# Nanobody mutations against a mannitol-specific phosphotransferase IIA component

The target was the mannitol-specific phosphotransferase enzyme IIA component from Micrococcales.

Target sequence: MSAENTAADSTAADTSSEILQPTNVIARGTATSRDEAIREAGQLLVASGAVRADYIDSMFEREASVSTYMGNYLAIPHGTNKAKESILRSSLSIVRYPEPIDWNGKPVRFAVGIAGLNNEHLQILSKIAVVFSDEDEVQRLLDAGSSEEMFTLLEEVNEP

Starting nanobody, numbered sequentially along the chain: QVQLQESGGGLVQPGGSLRLSCAASGSISIVLEEGWYRQVPGKERELVATIYIAGNTDFADSARGRFTISRGNAKNTVYLQMNNLKPEDTAVYYCWSLQFNYFPEETWGQGTQVTVSS

Structure prediction before any mutation:
């Protein structure tokens, strides 16, 4: 069957990579403050077409309500429920920072921007949480030399 | 919808201990963060303790060293163990949960009164 190298394989790979795309993994983020990091993570979601620009305003609103710091250098900035109409598809962005960002007194080296619609992104979020609960995995992410290496370490997030 | 129910509040003498429980019921969801806030009448609700999905914990300075937070995973329950209680710990204690059930959402309990008096 000629389908072995066809659209089915491309479609499956494209679908998996669309939740966390390689272009949404940034090994050296430029933000130096919490609000800059939230905007940087959110702008990746905008640029990839996953959310409208006003989703970023809701990400600030959400952080102001209850911080999205999740332990082990991780923050997961995301929007409010009211912003669901600004989400066009489920997506993640991941930005690593060379120096810890002060996140209400907590150290953040990874800002993971989230736009979620379906159960698929629940599984991916759960996988992000599992990765960041493992200190050896966090250290490997901290030590990664490039965004490509980071993406490879996080590739399992895209698995069904 | 997720619902949170606190229990374990009450009247205790200074230096005493209480254990608050928060039971979650309703839809199955991923709990990203959960914990306890408290509110003194006329003041804003303030953080007491949280536990993150990764298992890390955080405490307000006023609680650090005296309070502990833990999960009863099999029961969908979070506990706040409060030791060496002081009159300034008198407040309504609210269970709080950040859950990812289709959308990230906060849920608050109804509150349980803790009174520390001599």
């Amino acid at each position: 069957m000629s389908a072995e190298n066809t659209a089915a394989d491309s479609t499956a790979a494209d679908t998996s990579s669309e939740i966390l795309q390689p272009t949404n993994v940034i090994a050296r983020g430029t933000a130096t403050s919490r609000d800059e990091a939230i905007r940087e993570a959110g702008q990746l979601l905008v640029a990839s077409g996953a959310v409208r620009a006003d989703y970023i305003d809701s990400m600030f609103e959400r952080e102001a309500s209850v911080s999205t710091y999740m332990g082990n250098y991780l923050a997961i900035p995301h929007g409010t429920n009211k912003a669901k109409e600004s989400i066009l598809r489920s997506s993640l962005s991941i930005v690593r920072y060379p120096e810890p960002i002060d996140w209400n007194g907590k150290p953040v080296r990874f800002a993971v921007g989230i736009a979620g619609l379906n159960n698929e992104h629940l599984q991916i979020l759960s996988k992000i949480a599992v990765v960041f609960s493992d200190e050896d995995e966090v250290q490997r992410l901290l030590d990664a030399g490039s965004s490509e290496e980071m993406f490879t370490l996080l590739e399992e997030v895209n698995e069904p | 919808q997720v619902q949170l129910q606190e229990s374990g509040g009450g009247l205790v003498q200074p230096g005493g201990s209480l254990r608050l429980s928060c039971a979650a019921s309703g839809s199955i969801s991923i709990v990203l963060e959960e914990g306890w806030y408290r509110q003194v009448p006329g003041k804003e609700r303030e953080l007491v303790a949280t536990i993150y999905i990764a298992g890390n914990t955080d405490f307000a300075d006023s609680a650090r060293g005296r309070f502990t937070i833990s999960r009863g995973n099999a029961k969908n329950t979070v506990y706040l163990q409060m030791n060496n209680l002081k009159p300034e710990d008198t407040a309504v204690y609210y269970c709080w949960s950040l859950q990812f059930n289709y959308f990230p959402e906060e849920t608050w309990g109804q509150g349980t009164q803790v009174t520390v008096s001599s």

All structures and binding effects described here were computed by a model, not measured.

## CDR3 and its neighbouring loops

The first mutant carried F100Y in the binder's CDR3. The model could not place the starting nanobody reliably on the target, so F100 had no known partners. Predicted binding was essentially unchanged. Adding a hydroxyl to the ring did not settle the placement, and the starting design remained the parent sequence.

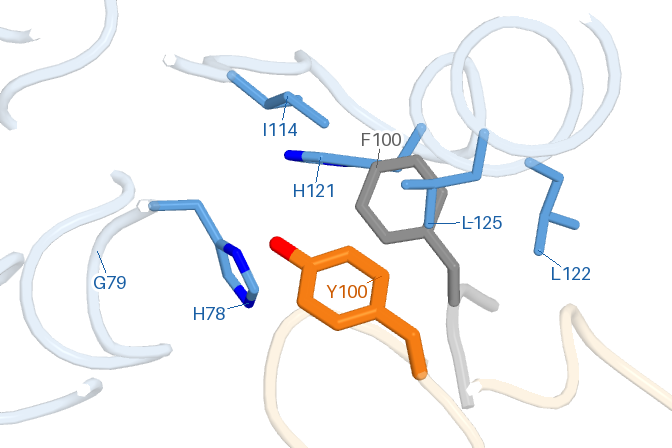
Binder mutation F100Y with target H78, H121, L122 and L125, showing the old side chain in gray, the new one in orange and target residues in blue. These views use one predicted model apiece and draw its polar contacts as dashes; a bond that most other predictions lack is treated as absent in the text.

L32Y in CDR1, Y52N in CDR2 and F100T in CDR3 were tested together, all at positions without established contacts. This reduced predicted binding, and the mutant was dropped. Exchanging two aromatic rings for small polar groups may have removed useful hydrophobic surface, but there was no dependable pose to check that against.

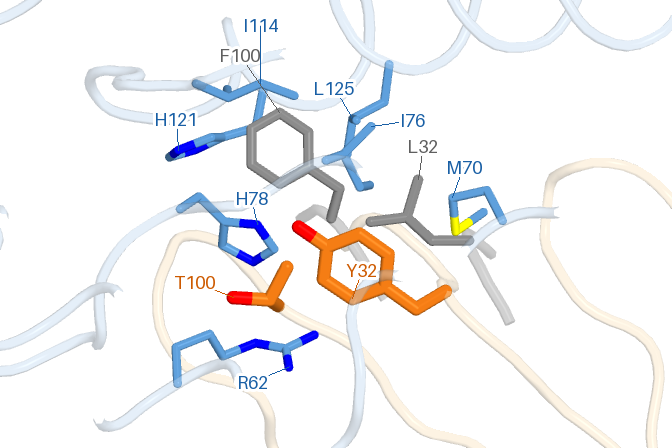
Binder mutations L32Y and F100T with target R62, M70, I76, H78 and L125.

Y52W, F100K and Y102S enlarged one ring and replaced two others with a positive charge and a small hydroxyl group. None of the original rings had an assigned partner. Predicted binding was reduced, so the parent sequence was kept. The mutant's position was also uncertain, leaving the cause unresolved.

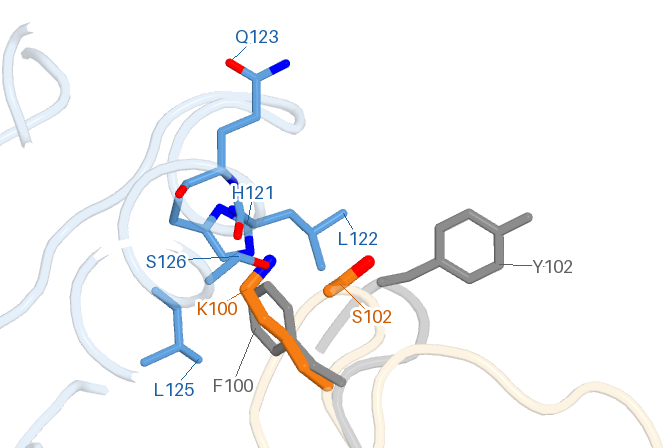
Binder mutations F100K and Y102S with target H121, L122, L125 and S126, the old binder overlaid on the new pose.

The next mutant paired A54Q in CDR2 with E105Y and E106L in CDR3, where the old side chains likewise had no known contacts. It was set aside with reduced predicted binding. It had lost two negative charges and gained an amide in CDR2, but no trustworthy interface emerged to show which mattered.

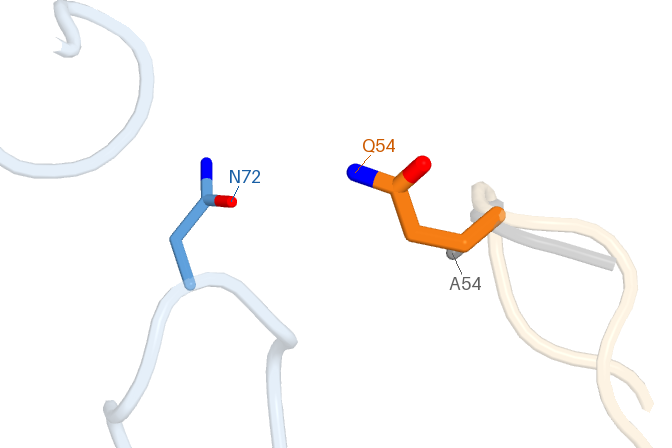
Binder mutation A54Q with target N72, the old binder overlaid on the new pose.

F100A cut the still unplaced CDR3 phenylalanine back to a methyl group. Predicted binding stayed about level, and the mutation was not adopted. With neither version docked convincingly, this said little about what the ring could do in a formed interface.

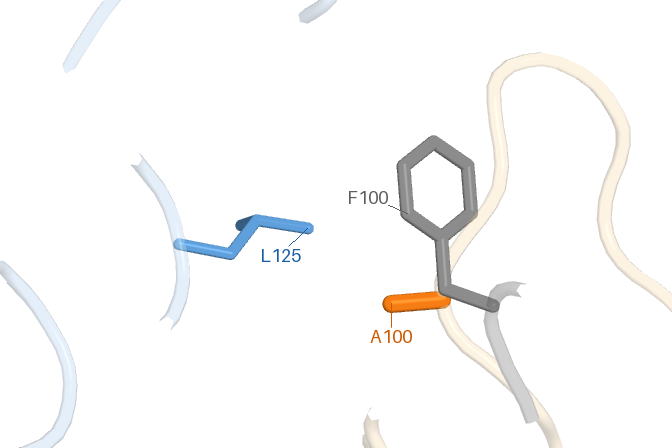
Binder mutation F100A with target L125, the old binder overlaid on the new pose.

## Binder positions 102 and 103 and accompanying sites

L32S, A54I and Y102W made CDR1 more polar and added hydrophobic bulk to the other two loops, again at residues with undefined contacts. The combination left predicted binding about unchanged and the pose unresolved. Its mutations could have been individually neutral or have offset one another, and none was carried forward.

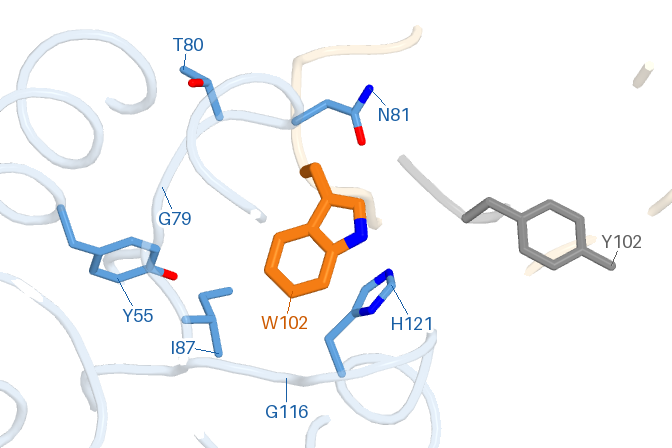
Binder mutation Y102W with target T80, N81, I87 and H121, the old binder overlaid on the new pose.

I53P in CDR2 was combined with Y102R and F103S in CDR3, replacing three side chains whose partners were unknown. Predicted binding fell, and the parent sequence stood. Proline restricts the backbone and arginine adds positive charge, but the model gave no firm placement from which to judge either effect.

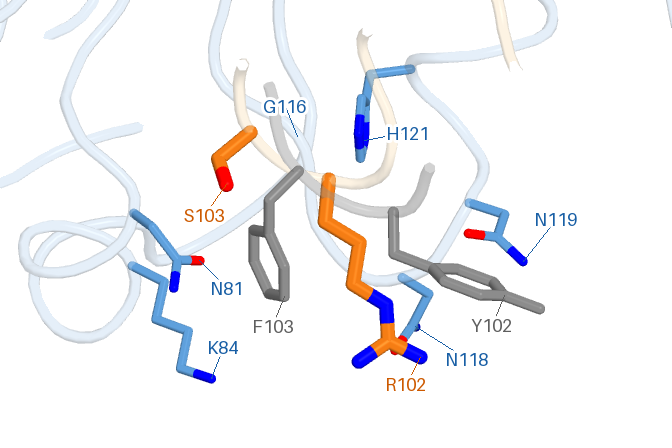
Binder mutations F103S and Y102R with target N81, K84, N118 and H121.

L32T, Y52G and Y102H put a smaller residue in each loop, at sites still lacking defined contacts. The result was reduced predicted binding, and the mutant was discarded. Glycine may have loosened CDR2 as well as removing its ring, although the uncertain pose left this as conjecture.

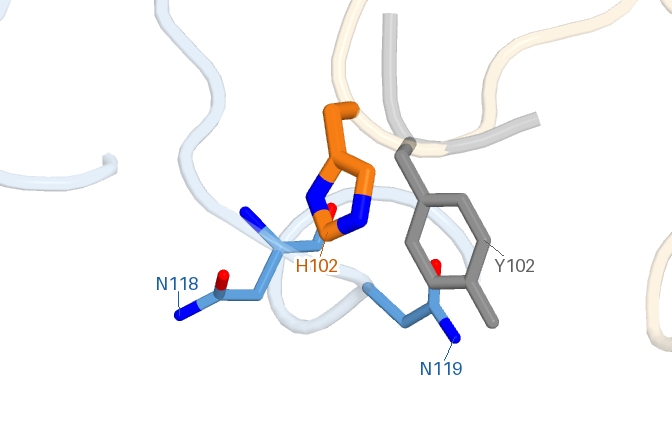
Binder mutation Y102H with target N118 and N119.

F103E replaced a CDR3 phenylalanine that had no established partner with an acidic residue. Predicted binding was greatly improved, and this mutant became the parent sequence. The nanobody now adopted a well-defined pose, with E103 lying against target N81 and hydrogen bonding to its backbone. A carboxylate can accept a hydrogen bond from a backbone amide, which a phenyl ring cannot do in the same way, so it plausibly fixed CDR3 at this polar loop. As the only mutation, F103E accounted for the gain.

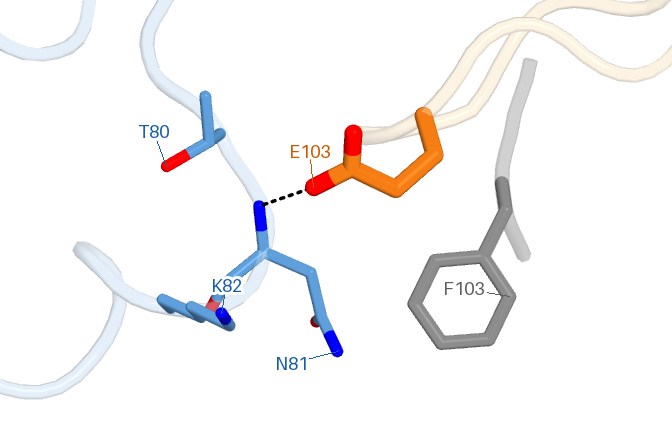
Binder mutation F103E with target T80, N81 and K82, the old binder overlaid on the new pose.

## The hydrophobic surface around target M70 and L125

L32F, Y52V and F100Y altered three residues in the newly defined interface. Binder L32 had touched target M70, Y52 had rested on target Y69, M70 and G71, and F100 had met target I76, H78, H121, L122 and L125. Predicted binding was sharply reduced, and the mutant was rejected. It no longer had a reliable pose. Valine probably could not cover the surface that Y52 had, and a ring at position 32 may have crowded target M70, but the effects were not separated.

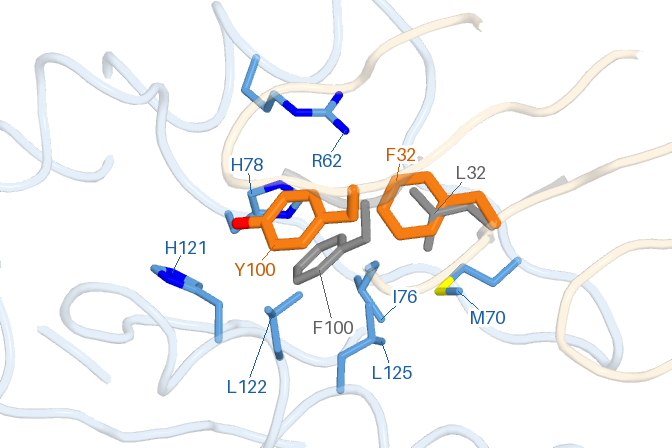
Binder mutations F100Y and L32F with target M70, I76, H78, H121 and L125.

Another mutant combined I30T, Y52L and Y102Q. Binder I30 had leaned on target L122, L125 and S126, and Y52 on target Y69 through G71. Binder Y102 had contacted target T80, N81, I87 and H121, with hydrogen bonds from its backbone to target R62 and from its side chain to the target G116 backbone. A large reduction in predicted binding followed, so the parent sequence was retained. The defined pose disappeared here too. Threonine is a poorer match for a leucine patch than isoleucine, and leucine lacks tyrosine's flat face, though neither could be singled out. Every replacement of Y52 had appeared in a mutant with reduced predicted binding, always alongside other mutations.

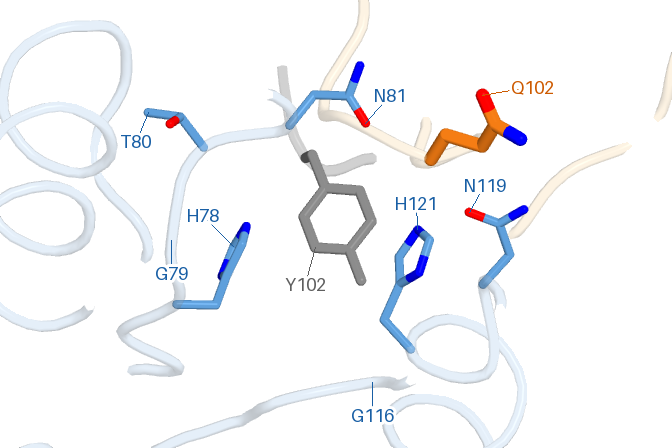
Binder mutation Y102Q with target T80, N81, G116 and H121, the mutant overlaid on the earlier pose.

A54I, Y102E and P104E came next. Binder A54 had touched target G71, N72 and F132, with its backbone hydrogen bonded to N72. Binder Y102 had held the contacts just described, and P104 had sat against target R62 and V66. Predicted binding was improved, making this the new parent sequence. The pose shifted, and I54 reached target M70, G71, A129, F132 and S133. Binder E102 only grazed target N81 and E104 had no persistent partner, while binder I30 and N101 gained target H121 and binder L32 gained target I76.

The larger side chain at position 54 probably filled a hydrophobic patch that alanine only partly covered, and the contacts of Y102 proved dispensable in this combination. However, A54I was never tested alone, and it had brought no gain in the earlier combination that lacked F103E.

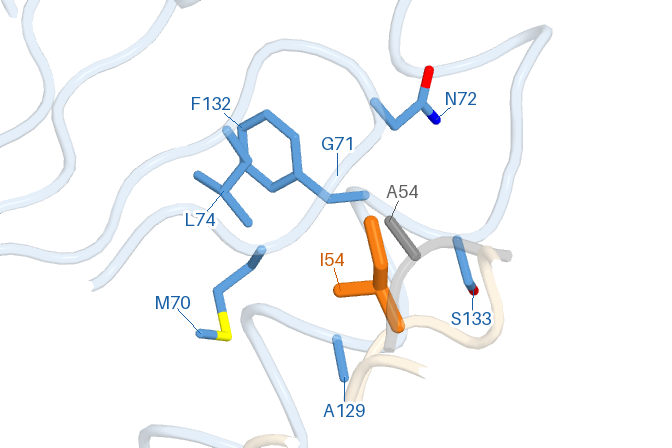
Binder mutation A54I with target M70, G71, A129, F132 and S133.

I54L and N56D in CDR2 were then joined with F100Y. Binder I54 had occupied the patch around target M70 and F132, N56 had brushed target G71 and N72, and F100 had contacted target H78, H121 and L125. The mutant showed reduced predicted binding and was not kept. In a shifted pose, L54 added target N72 and L74 and a backbone-to-backbone hydrogen bond with target M70. Binder D56 hydrogen bonded to target Y69, and Y100 to target H78. Meanwhile, binder L32 lost target M70 and I76, and I30 lost target H121. The new bonds evidently did not ensure a better fit, and the contacts alone did not explain the decline.

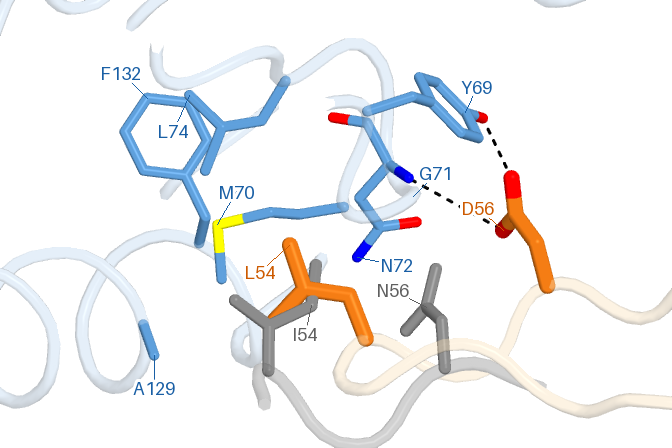
Binder mutations I54L and N56D with target Y69, M70, N72, L74 and F132.

## The CDR1 side of the interface

E33R reversed the charge of a CDR1 residue that had made no lasting contact with the target. It reduced predicted binding, leaving the parent sequence in place. Binder R33 made only a glancing contact with target V66, while binder E105 lost a hydrogen bond to target S65 and I30 lost target H121. The arginine found no acidic partner, and its charge may have been unfavorable on a face that included target R62.

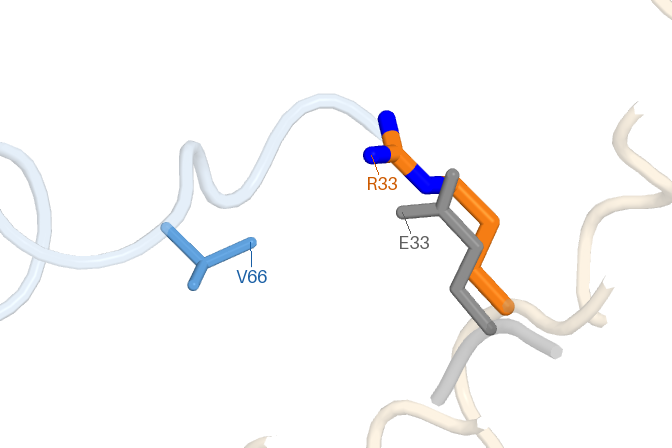
Binder mutation E33R with target V66.

L32V shortened a side chain that had spanned target M70, I76 and L125. Predicted binding dropped steeply, and leucine was retained. Binder V32 reached only target M70, and the salt bridge between binder E105 and target R62 was lost. Valine probably lacked the reach to fill this hydrophobic space, and its branching near the backbone may also have altered the loop. This single mutation showed that a chemically conservative change could be costly at position 32.

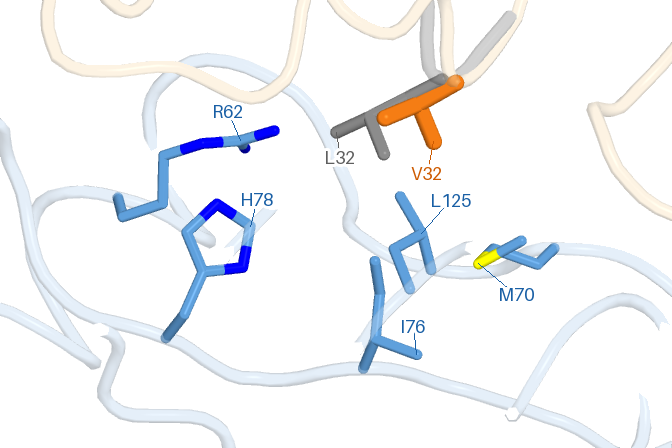
Binder mutation L32V with target R62, M70, I76, H78 and L125.

## CDR2 and the target loop from Y69 to N72

I54L and N56D were also tested with S29F in CDR1. Binder S29 had lacked a consistent partner, I54 had covered target M70, G71, A129, F132 and S133, and N56 had lightly touched target G71 and N72. Predicted binding was reduced, and the parent sequence did not change. Binder F29 found no stable contact. Binder L54 again gained target N72, L74 and the backbone bond to M70, but lost target A129, while D56 again hydrogen bonded to target Y69. Elsewhere, binder L32 lost target I76 and Y52 lost target G71. Both mutants containing I54L and N56D had now fallen short, without revealing which mutation was responsible.

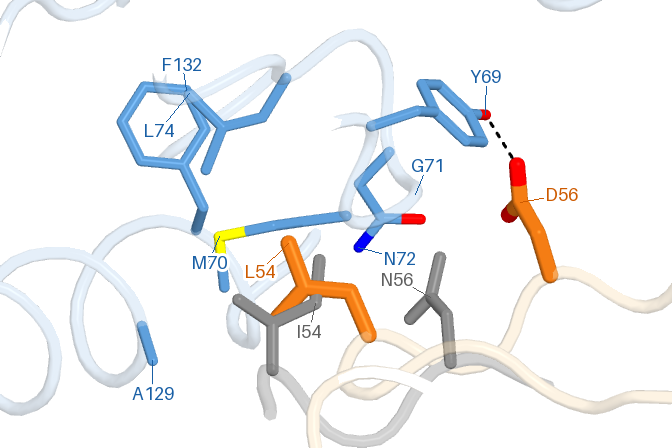
Binder mutations I54L and N56D with target Y69, M70, G71, L74 and F132.

I53L was combined with N56D and F100Y. Binder I53 had only skimmed target M70, L125 and A129, N56 had been marginally in touch with target G71 and N72, and F100 had lain against target H78, H121 and L125. Predicted binding was improved, and all three mutations were adopted. Binder L53 settled against target M70 and A129, D56 touched target G71 and hydrogen bonded to the N72 backbone, and Y100 contacted target H121 and L122. Binder S29 gained target L122, E103 regained target N81 and E104 engaged target R62. Binder L32 gave up target M70 and I76, and I30 gave up target H121.

N56D and F100Y had also appeared together with I54L, where predicted binding fell. The comparison suggested that leucine at 53 with isoleucine at 54 fitted this surface better than the reverse order, though it did not isolate either position.

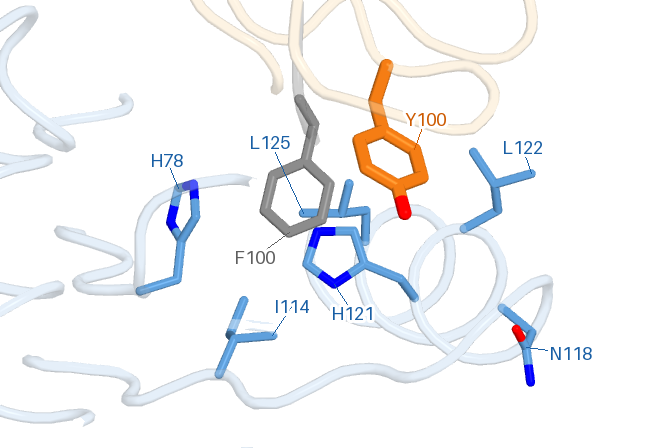
Binder mutation F100Y with target H78, N118, H121, L122 and L125.

## The resulting interface

That mutant was the best design overall. It carried I53L, A54I, N56D, F100Y, Y102E, F103E and P104E, and had a confidently modelled interface with far better predicted binding than the starting nanobody.

Final sequence: QVQLQESGGGLVQPGGSLRLSCAASGSISIVLEEGWYRQVPGKERELVATIYLIGDTDFADSARGRFTISRGNAKNTVYLQMNNLKPEDTAVYYCWSLQYNEEEEETWGQGTQVTVSS

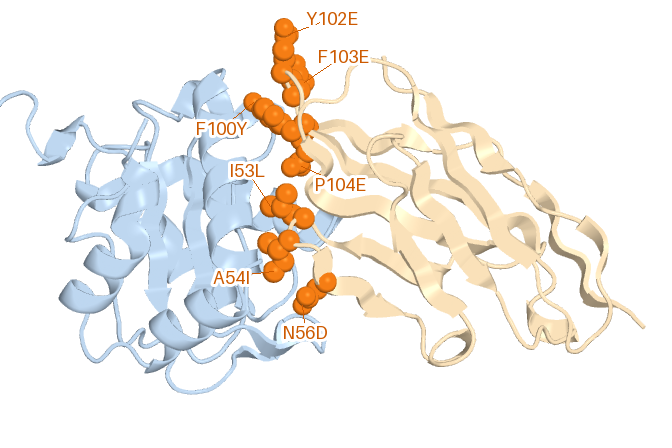
The whole final complex, with the target in pale blue, the binder in pale orange and side chains that differ from the start as orange spheres.

The predictions favored hydrophobic contacts flanked by acidic residues. In CDR2, binder Y52 lay on target Y69 and M70, L53 on target M70 and A129, and I54 reached target F132 and S133. On the target helix around L122, binder I30 covered L122 and L125, assisted by S29 at L122 and aromatic Y100 at H121 and L122. Binder W96 rested on target V66.

Among the acidic residues, glutamate at binder position 103, beside target N81, had the clearest support. Binder E104 formed a salt bridge with target R62, a hydrogen bond to target H78 and a backbone hydrogen bond to target N81. At the CDR2 edge, binder D56 met the target N72 backbone and D58 formed a salt bridge with target K106.

The predictions also favored keeping binder L32, although its direct contacts varied between designs. They argued against valine at binder position 32 and arginine at 33 and, less firmly because those mutations came in combinations, against replacing Y52 or putting leucine at 54.